Engineer: The target is a DUF3194 domain-containing protein from Thermoprotei. Every structure and every verdict on binding here is computed, not measured.

Target sequence: MFVDKKESSIISLNLDLEKIDENVLSEIIFDAEEIIRQYIVKEVGDKLVSDLNITIIVDKNDKITFTIDVAFSAPKFLEMEYDNIIDNAIRNAAKVIEERLMMYVKK

Starting binder: MSKKSRFMLKFADENGNVAIARGTFEEILERAREILKERPDFLIERAVMFSEDGEPLPELVEEFKEALQ

Predicted complex (target, then binder):
């Protein structure tokens, strides 16, 4: 069966945006993608997950917004709660994103 | 090409916006078309395929740009 979920969130931290350049954001989303992928592969099973597609887009305006889209196929007969697995994967990645951005909070 | 998500793209624009997408080659072609339609100022900065052992293969940026057309 196919599972697809997309979530966007605005970072509410009072960030010093001038110090957060492309390289900083690229490193953060690269790590976030790996966290999502490894969590899903572990929870579902490497040989049972197929067509895993992960997209992360960062918009840097007055605030930083992350948009995360996760999709994959897995056997229906496993009766796993795939939506919850994606939710947890995104939550884990969001925690890391915010933790990495904490060093850029204005005093 | 592959059933595993071994292909990755990185996008960036002049304003510091960035994106990454990882998936199979066919999925990433479709995703890239969707992203570039909504964000025409994005440029593809990286296009990498990983071997079955997880090693990065040589960059495929120009090949991928041709496939997008």
């Amino acid at each position: 069966m196919f599972v697809d979920k997309k979530e966007s969130s605005i970072i509410s931290l009072n960030l010093d945006l001038e110090k957060i350049d492309e390289n900083v954001l690229s490193e953060i989303i690269f790590d976030a993608e790996e966290i999502i992928r490894q969590y899903i592969v572990k929870e579902v099973g490497d040989k049972l997950v197929s067509d895993l597609n992960i997209t992360i887009i960062v918009d840097k305006n007055d605030k930083i917004t992350f948009t995360i889209d996760v999709a994959f196929s897995a056997p229906k007969f496993l009766e796993m709660e795939y939506d919850n697995i994606i939710d947890n994967a995104i939550r884990n990645a969001a925690k890391v994103i915010e933790e990495r951005l904490m060093m850029y909070v204005k005093k | 090409m592959s059933k595993k998500s071994r292909f990755m793209l990185k996008f960036a624009d002049e304003n510091g916006n960035v994106a990454i997408a990882r998936g199979t080659f066919e999925e990433i072609l479709e995703r890239a078309r969707e992203i570039l339609k909504e964000r025409p100022d994005f440029l593809i900065e990286r296009a990498v395929m990983f071997s079955e052992d997880g090693e990065p293969l040589p960059e495929l940026v120009e090949e991928f740009k041709e496939a997008l057309q």

The first variant is A21M. A21 is on the binder's strand 2, touching the target's T55. After A21M, does the binder bind the target more or less avidly?

Analyst: Less avidly, by prediction, so the starting design remains the incumbent. M21 still touches T55, but the neighbouring V18 loses the target's E22 and L25, and A12 loses E22 as well. The larger side chain probably disturbs its neighbours more than it helps.

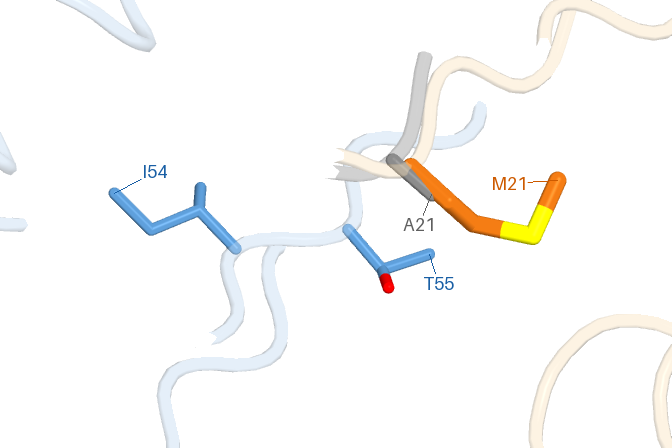
Close-up of A21M, with the old side chain gray, the new one orange and the target's I54 and T55 blue. In every panel, a dashed line is a polar contact in that particular model; the text follows the consensus of the predictions, so the two can differ.

Engineer: Next is A12N/D13E/E45M. A12 and D13 are on strand 1, where A12 rests against the target's E22 and D13 only grazes it. E45, on strand 3, holds its negative charge near that same E22. Does A12N/D13E/E45M reduce binding to the target?

Analyst: Yes, it is predicted to reduce it by a wide margin, and the incumbent stays. The model finds no placement it can trust, so there are no new contacts to read. E45M removes a like charge near the target's E22, yet any gain from that is not visible in the combination. The three substitutions can't be separated here.

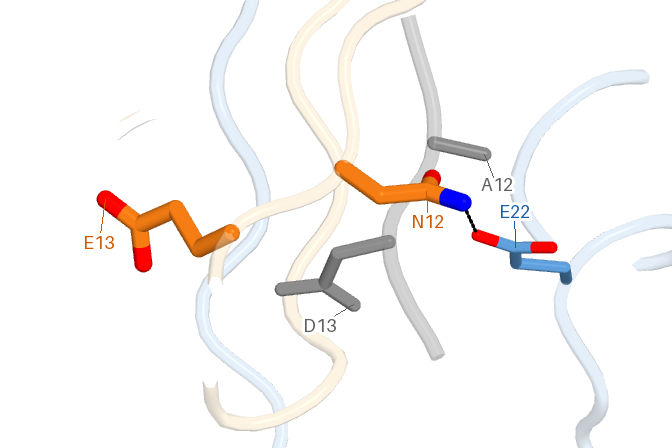
Close-up of A12N and D13E beside the target's E22.

Engineer: Then K3Q/N17Y/R31F. K3, in a loop, comes only loosely near the target's D51. N17, on strand 2, uses its side chain to hydrogen-bond the backbone of the target's K60. R31, on helix 1, touches T55, hydrogen-bonds to it and forms a salt bridge with D69. Does the K3Q/N17Y/R31F variant enhance binding of the binder to the target?

Analyst: No, binding is predicted to be far weaker, and the incumbent is unchanged. The complex has no reliable pose. Phenylalanine has no charge with which to replace the R31 salt bridge to the target's D69, which may contribute, but the variant doesn't isolate that loss.

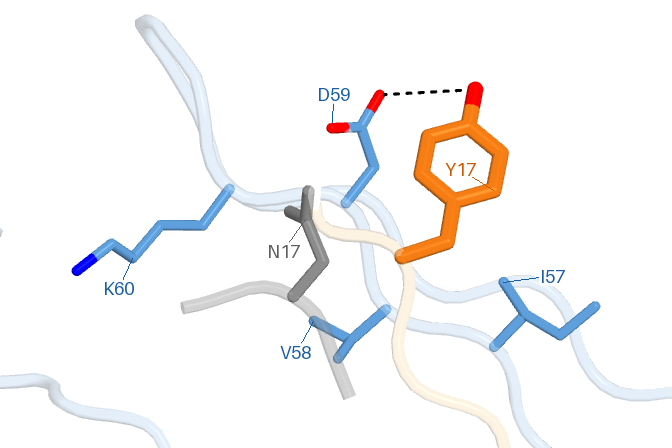
Close-up of N17Y near the target's I57, V58, D59 and K60.

Engineer: E45D comes alone. It keeps the negative charge near the target's E22 but shortens the side chain. After E45D, does the binder bind more or less avidly?

Analyst: Much less avidly, according to the model, and the incumbent holds. D45 keeps no lasting contact with the target. Elsewhere, S5 loses its hydrogen bond to the backbone of L52 and V18 loses L25, while R22 exchanges its contact with R37 for a salt bridge to E33. N17 and F42 also gain contacts, with the target's D59 and I57. These changes don't explain so large a drop.

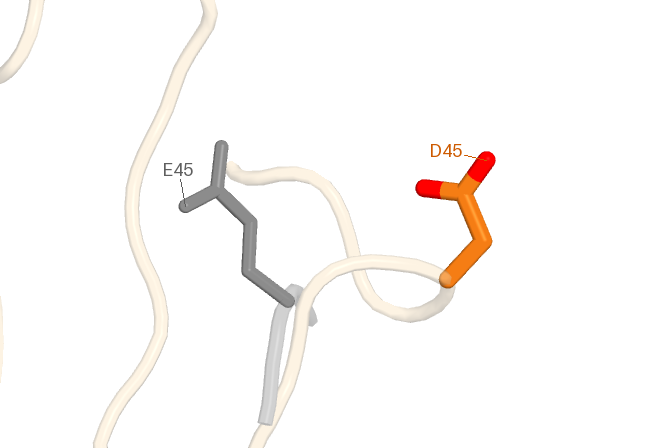
Close-up of E45D, with the old binder laid onto the new pose and no target residue close enough to be drawn.

Engineer: Now S5I/I28V/E30K. S5, in a loop, touches the target's L52 and hydrogen-bonds its backbone through the side chain. I28 and E30, on helix 1, have no steady target contact. Does S5I/I28V/E30K reduce binding?

Analyst: Yes, the predicted loss is large, and the incumbent stays in place. I5 has no steady contact, V28 just grazes the target's N53, and K30 remains uninvolved. Isoleucine's side chain cannot make the hydrogen bond that serine made, a plausible part of the loss, though the three changes arrive together.

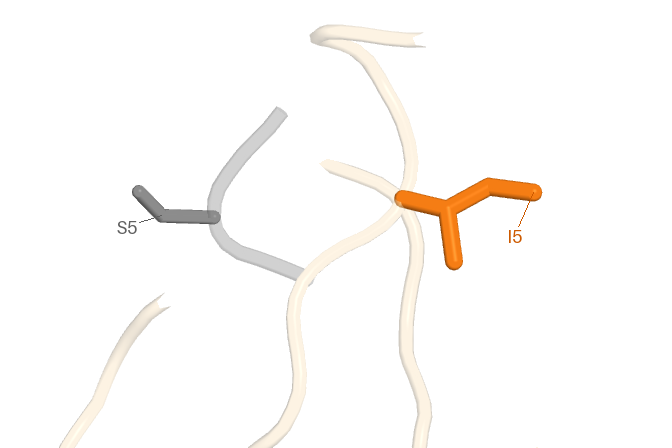
Close-up of S5I, with the old binder laid onto the new pose and no target residue close enough to be drawn.

Engineer: The next variant is K4F/N17D/G23M. K4, in a loop, hydrogen-bonds the backbone of the target's D46 through its side chain. N17 does the same with the backbone of K60. G23, in the loop after strand 2, sits close to the target's L52 and N53 without firm contact. Does this variant enhance binding?

Analyst: No, it is predicted to reduce binding severely, so the incumbent carries on. The interface can't be modelled with confidence. F4 has no polar side-chain group to replace lysine's hydrogen bond, but the result cannot be pinned on that substitution alone.

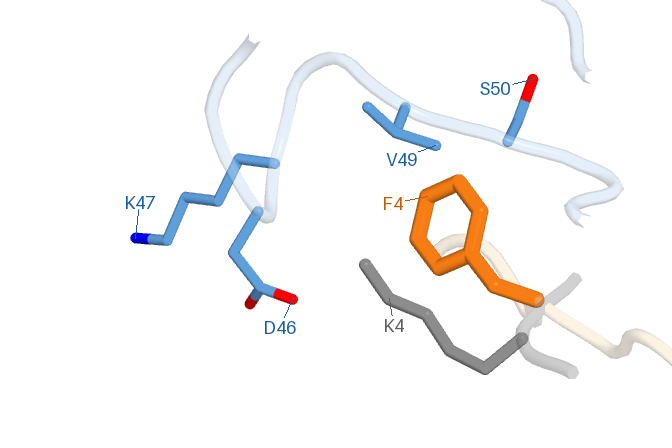
Close-up of K4F, with the variant laid onto the earlier design's pose, near the target's D46, K47, V49 and S50.

Engineer: G23P tests that loop position by itself, beside the target's L52 and N53. After G23P, is binding more or less avid?

Analyst: Far less avid, it is predicted, and the incumbent remains. Again the model gives no dependable pose. Glycine has no side chain, so proline's added bulk may be poorly tolerated at this position.

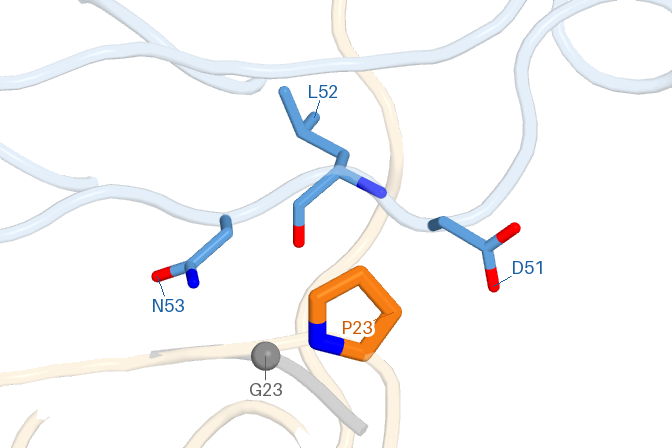
Close-up of G23P, with the variant laid onto the earlier design's pose, near the target's D51, L52 and N53.

Engineer: R22F is on strand 2. R22 touches the target's E33 and R37, with its positive charge uncomfortably near R37's, and its backbone pairs with that of I54. Does R22F reduce binding?

Analyst: No, it is predicted to increase it, and R22F becomes the incumbent. F22 keeps the backbone pairing and now touches the target's I29, F30 and E33. The binder's R6 gains a salt bridge with E33, and K4 gains one with D51. Some contacts are lost, including S5's hydrogen bond to L52. The likely benefit is an aromatic side chain against nonpolar I29 and F30, without the like charge beside R37.

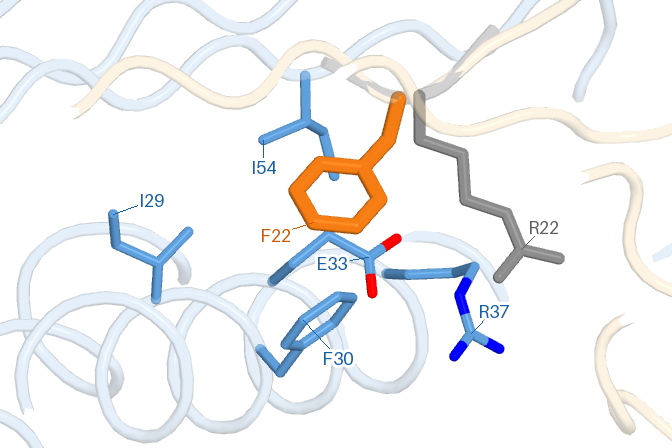
Close-up of R22F with the target's I29, F30, E33, R37 and I54.

Engineer: From that incumbent, take M8W/F22Q/R31Y. M8, on strand 1, rests against the target's F30, and F22 has the contacts just described. R31 now forms salt bridges with D4 and D69 and a hydrogen bond with N53. Does the M8W/F22Q/R31Y variant enhance binding?

Analyst: No, predicted binding falls sharply, and the incumbent with F22 stays. No trustworthy interface emerges. Q22 is polar where phenylalanine met nonpolar residues, and Y31 lacks arginine's charge; either could hurt, but they are not tested separately.

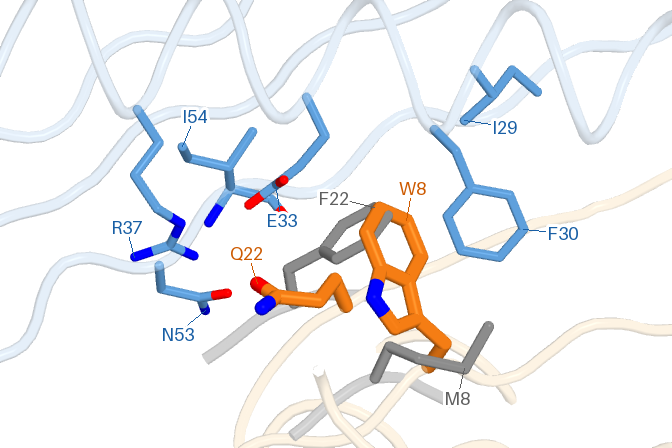
Close-up of F22Q and M8W with the target's I29, F30, E33, R37, N53 and I54.

Engineer: Next, E27K/R39H/V48T. E27, on helix 1, touches the target's N53. R39, in a loop, forms a salt bridge with D59. V48, on strand 3, has no steady target contact. After E27K/R39H/V48T, does the binder bind more or less avidly?

Analyst: More avidly, by prediction, and all three substitutions join F22 in the new incumbent. K27 still touches N53, H39 hydrogen-bonds to D59, and T48 remains away from the target. T24 gains hydrogen bonds to N53 through both backbone and side chain, while R31 loses its own. A positive residue at 27 may suit the acidic D51 nearby, but the credit belongs to the group.

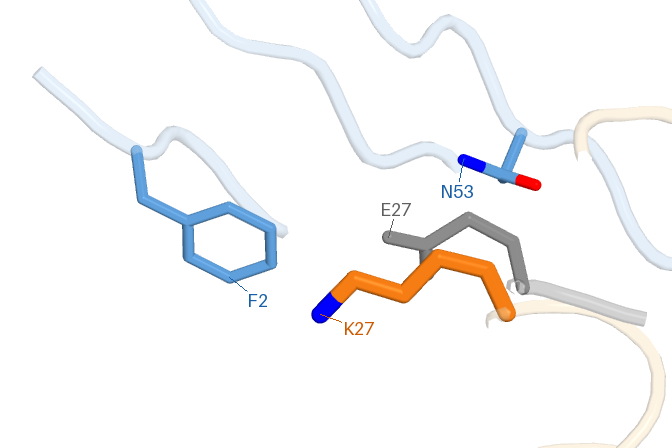
Close-up of E27K with the target's F2 and N53.

Engineer: Now K10I/A19M/F22D. K10, on strand 1, touches the target's E22 and forms a salt bridge with it. A19, on strand 2, rests against I57, and F22 covers I29, F30 and E33. Does this variant reduce binding?

Analyst: Yes, a large reduction is predicted, and the incumbent is kept. I10 moves to S26 and F30, and M19 keeps I57. D22 gains a salt bridge with the target's R37 but places its negative charge near E33. T24 and K27 also lose N53. The charge clash at E33 is a reasonable suspect among several changes.

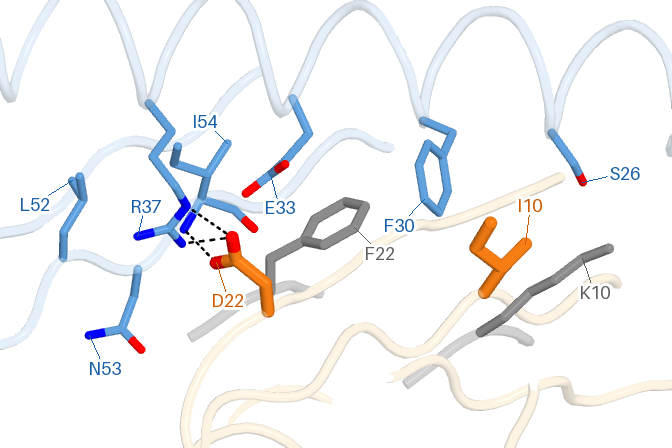
Close-up of F22D and K10I with the target's S26, F30, E33, R37, L52, N53 and I54.

Engineer: K10R/I20V/A21D covers both strands. K10 has its salt bridge to the target's E22. I20, on strand 2, touches S26, I29 and F30 and pairs backbone to backbone with I56. A21 touches T55. Does K10R/I20V/A21D enhance binding?

Analyst: No, it is predicted to weaken binding, and the incumbent stands. R10 keeps the salt bridge and adds a hydrogen bond to S26, while D21 hydrogen-bonds to N53 and T55. V20, however, keeps only I29 and the backbone pairing. Valine's smaller size probably explains that lost contact, though not necessarily the whole result.

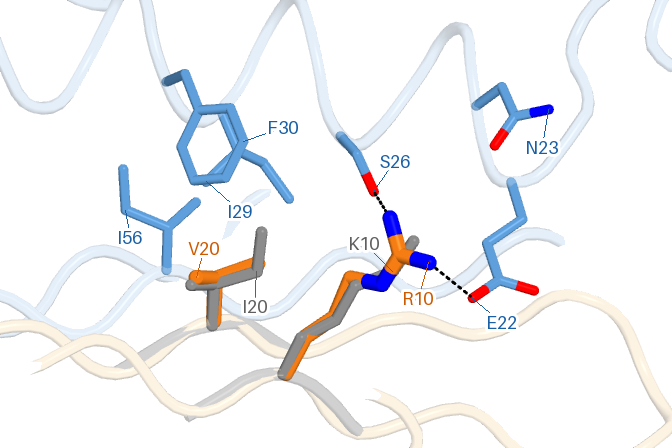
Close-up of I20V and K10R with the target's E22, N23, S26, I29, F30 and I56.

Engineer: S2D is in the loop at the start of the binder, and S2 has no steady contact with the target. After S2D, is binding more or less avid?

Analyst: Apparently neither; predicted binding is about the same, and the incumbent is retained. D2 also stays clear of the target. The one new feature is the binder's E34 coming near the target's D69, a like-charge approach with no evident effect on the ranking.

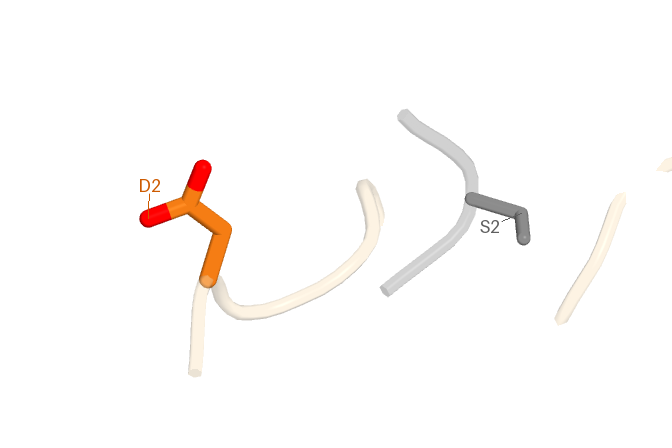
Close-up of S2D, with the old binder laid onto the new pose and no target residue close enough to be drawn.

Engineer: A19Y tests a large aromatic residue on strand 2, where A19 rests against the target's I57. Does A19Y reduce binding?

Analyst: Yes, strongly, by prediction, and the incumbent remains. Y19 touches D59 instead of I57. Around it, R6 loses R37, V18 loses I29 and I20 loses F30. Tyrosine is probably too large for a place that alanine fills.

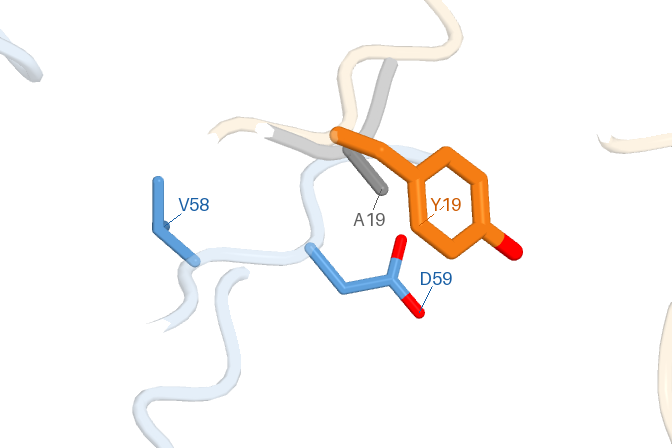
Close-up of A19Y, with the old binder laid onto the new pose, near the target's V58 and D59.

Engineer: I20F keeps position 20 nonpolar but makes it larger and aromatic. I20 touches the target's S26, I29 and F30. Does the I20F variant enhance binding?

Analyst: No, binding is predicted to be weaker, and the incumbent is unchanged. F20 keeps all those contacts and the pairing with I56. The losses are beside it: A12 from E22, V18 from I29 and A21 from T55. The added size may unsettle these neighbours.

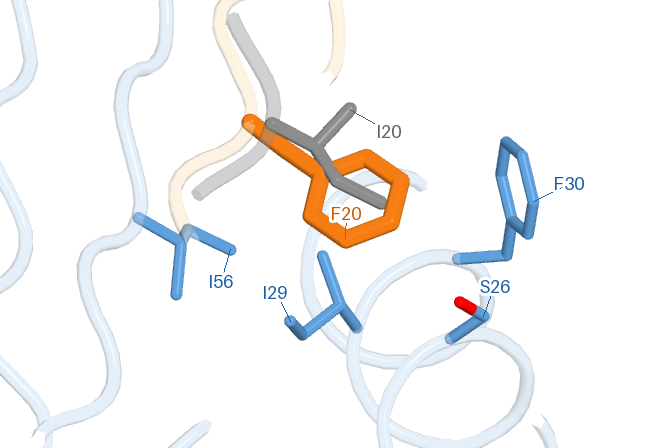
Close-up of I20F with the target's S26, I29, F30 and I56.

Engineer: K27R swaps one positive residue for another on helix 1, where K27 touches the target's N53. After K27R, does the binder bind more or less avidly?

Analyst: Neither, as far as the predictions can tell, so the incumbent keeps K27. R27 touches F2 as well as N53, but that extra contact brings no clear gain. The preserved charge fits the similar result.

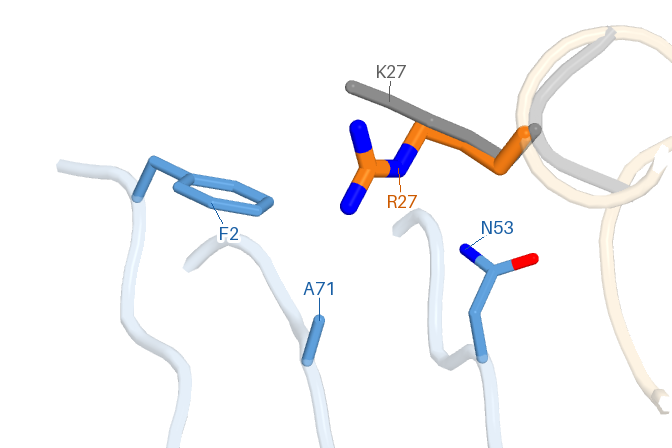
Close-up of K27R with the target's F2, N53 and A71.

Engineer: F22W replaces one aromatic residue with a larger one. F22 touches the target's I29, F30 and E33, and its backbone pairs with I54. Does F22W reduce binding?

Analyst: Yes, it is predicted to reduce it greatly, and the incumbent stays. W22 keeps the three contacts and adds a hydrogen bond to E33, but the whole pose shifts. Its backbone now pairs with I56, while R6, M8 and A12 lose R37, F30 and E22 respectively. Tryptophan's extra size is the likely trouble.

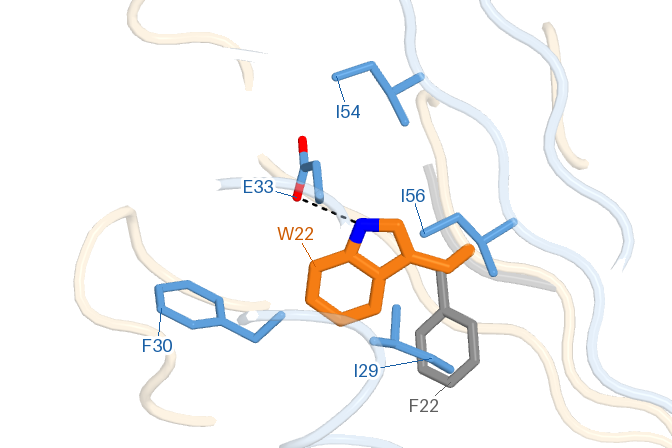
Close-up of F22W, with the old binder laid onto the new pose, near the target's I29, F30, E33, I54 and I56.

Engineer: M8H/I20L/E45L is next. M8 rests against the target's F30, I20 touches S26, I29 and F30, and E45 sits near the like charge of E22. Does this variant enhance binding?

Analyst: No, a large loss is predicted, and the incumbent holds. H8 merely skims F30, and L20 loses S26. L45 does rest against E22, without rescuing the variant. Histidine is more polar than methionine and may suit F30 less well, but the three effects are mixed.

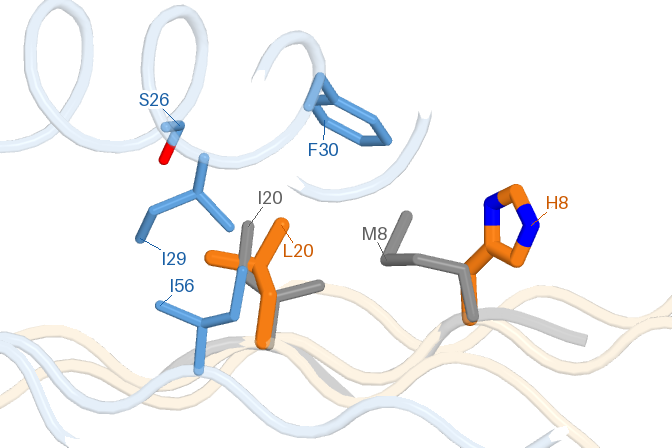
Close-up of I20L and M8H with the target's S26, I29, F30 and I56.

Engineer: And F22E/R31E/D41E? F22 covers the target's I29, F30 and E33. R31 touches T55 and forms a salt bridge with D69. D41, in a loop, has no steady target contact. After F22E/R31E/D41E, is binding more or less avid?

Analyst: Much less avid, it is predicted, so the incumbent survives. The new glutamate at binder position 22 reaches the target's R37 but lies near the like charge of E33, and R6 loses its salt bridge to E33. E31 faces D69, also negative, while E41 stays uninvolved. Like charges at two places probably hurt, though their shares are unknown.

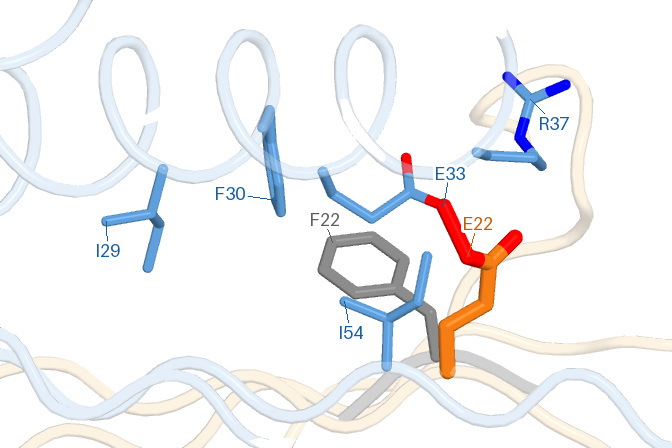
Close-up of F22E with the target's I29, F30, E33, R37 and I54.

Engineer: Which design is best overall?

Analyst: The incumbent carrying R22F/E27K/R39H/V48T, predicted to bind far better than the starting design.

Final binder: MSKKSRFMLKFADENGNVAIAFGTFEKILERAREILKEHPDFLIERATMFSEDGEPLPELVEEFKEALQ

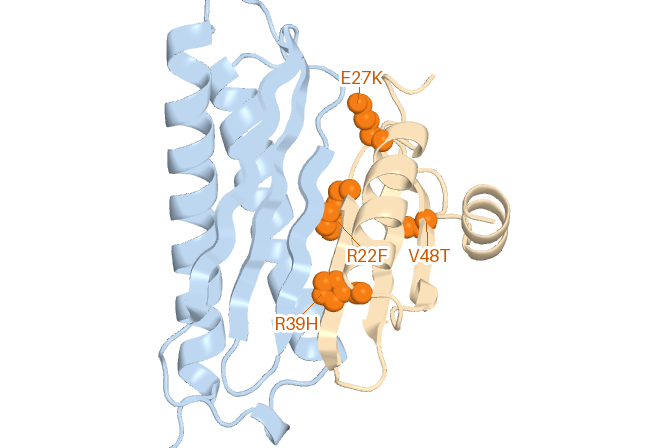
The whole final complex, with the target pale blue, the binder pale orange and the side chains that differ from the start shown as orange spheres.

Engineer: What does this target want from a binder?

Analyst: The predictions favor a snug nonpolar strand 2 with charged partners around it. At position 22, phenylalanine suits the target's I29 and F30. Tryptophan alone is predicted to be much worse, and glutamine, aspartate and glutamate all appear in losing combinations. At 20, isoleucine is favored: phenylalanine alone does worse, while valine and leucine lose only in company. V18 also lines this nonpolar patch, but no variant tests it.

Keep 19 and 21 small. Tyrosine at 19 and methionine at 21 each lose alone. Glycine is the safe choice at 23, since proline alone is costly.

Around that core, the target's acidic residues favor positive partners: R6 for E33, K10 for E22 and R31 for D69. The support at 10 and 31 comes from combinations, so it is suggestive only. Lysine and arginine look equivalent at 27. N17's hydrogen bond to the backbone of K60 is also worth keeping, with the same caution.

Avoid extra bulk along strand 2 and negative charge at 22 near the target's E33. Leave E45 alone too: even aspartate is predicted to be much worse, for reasons the contacts don't reveal.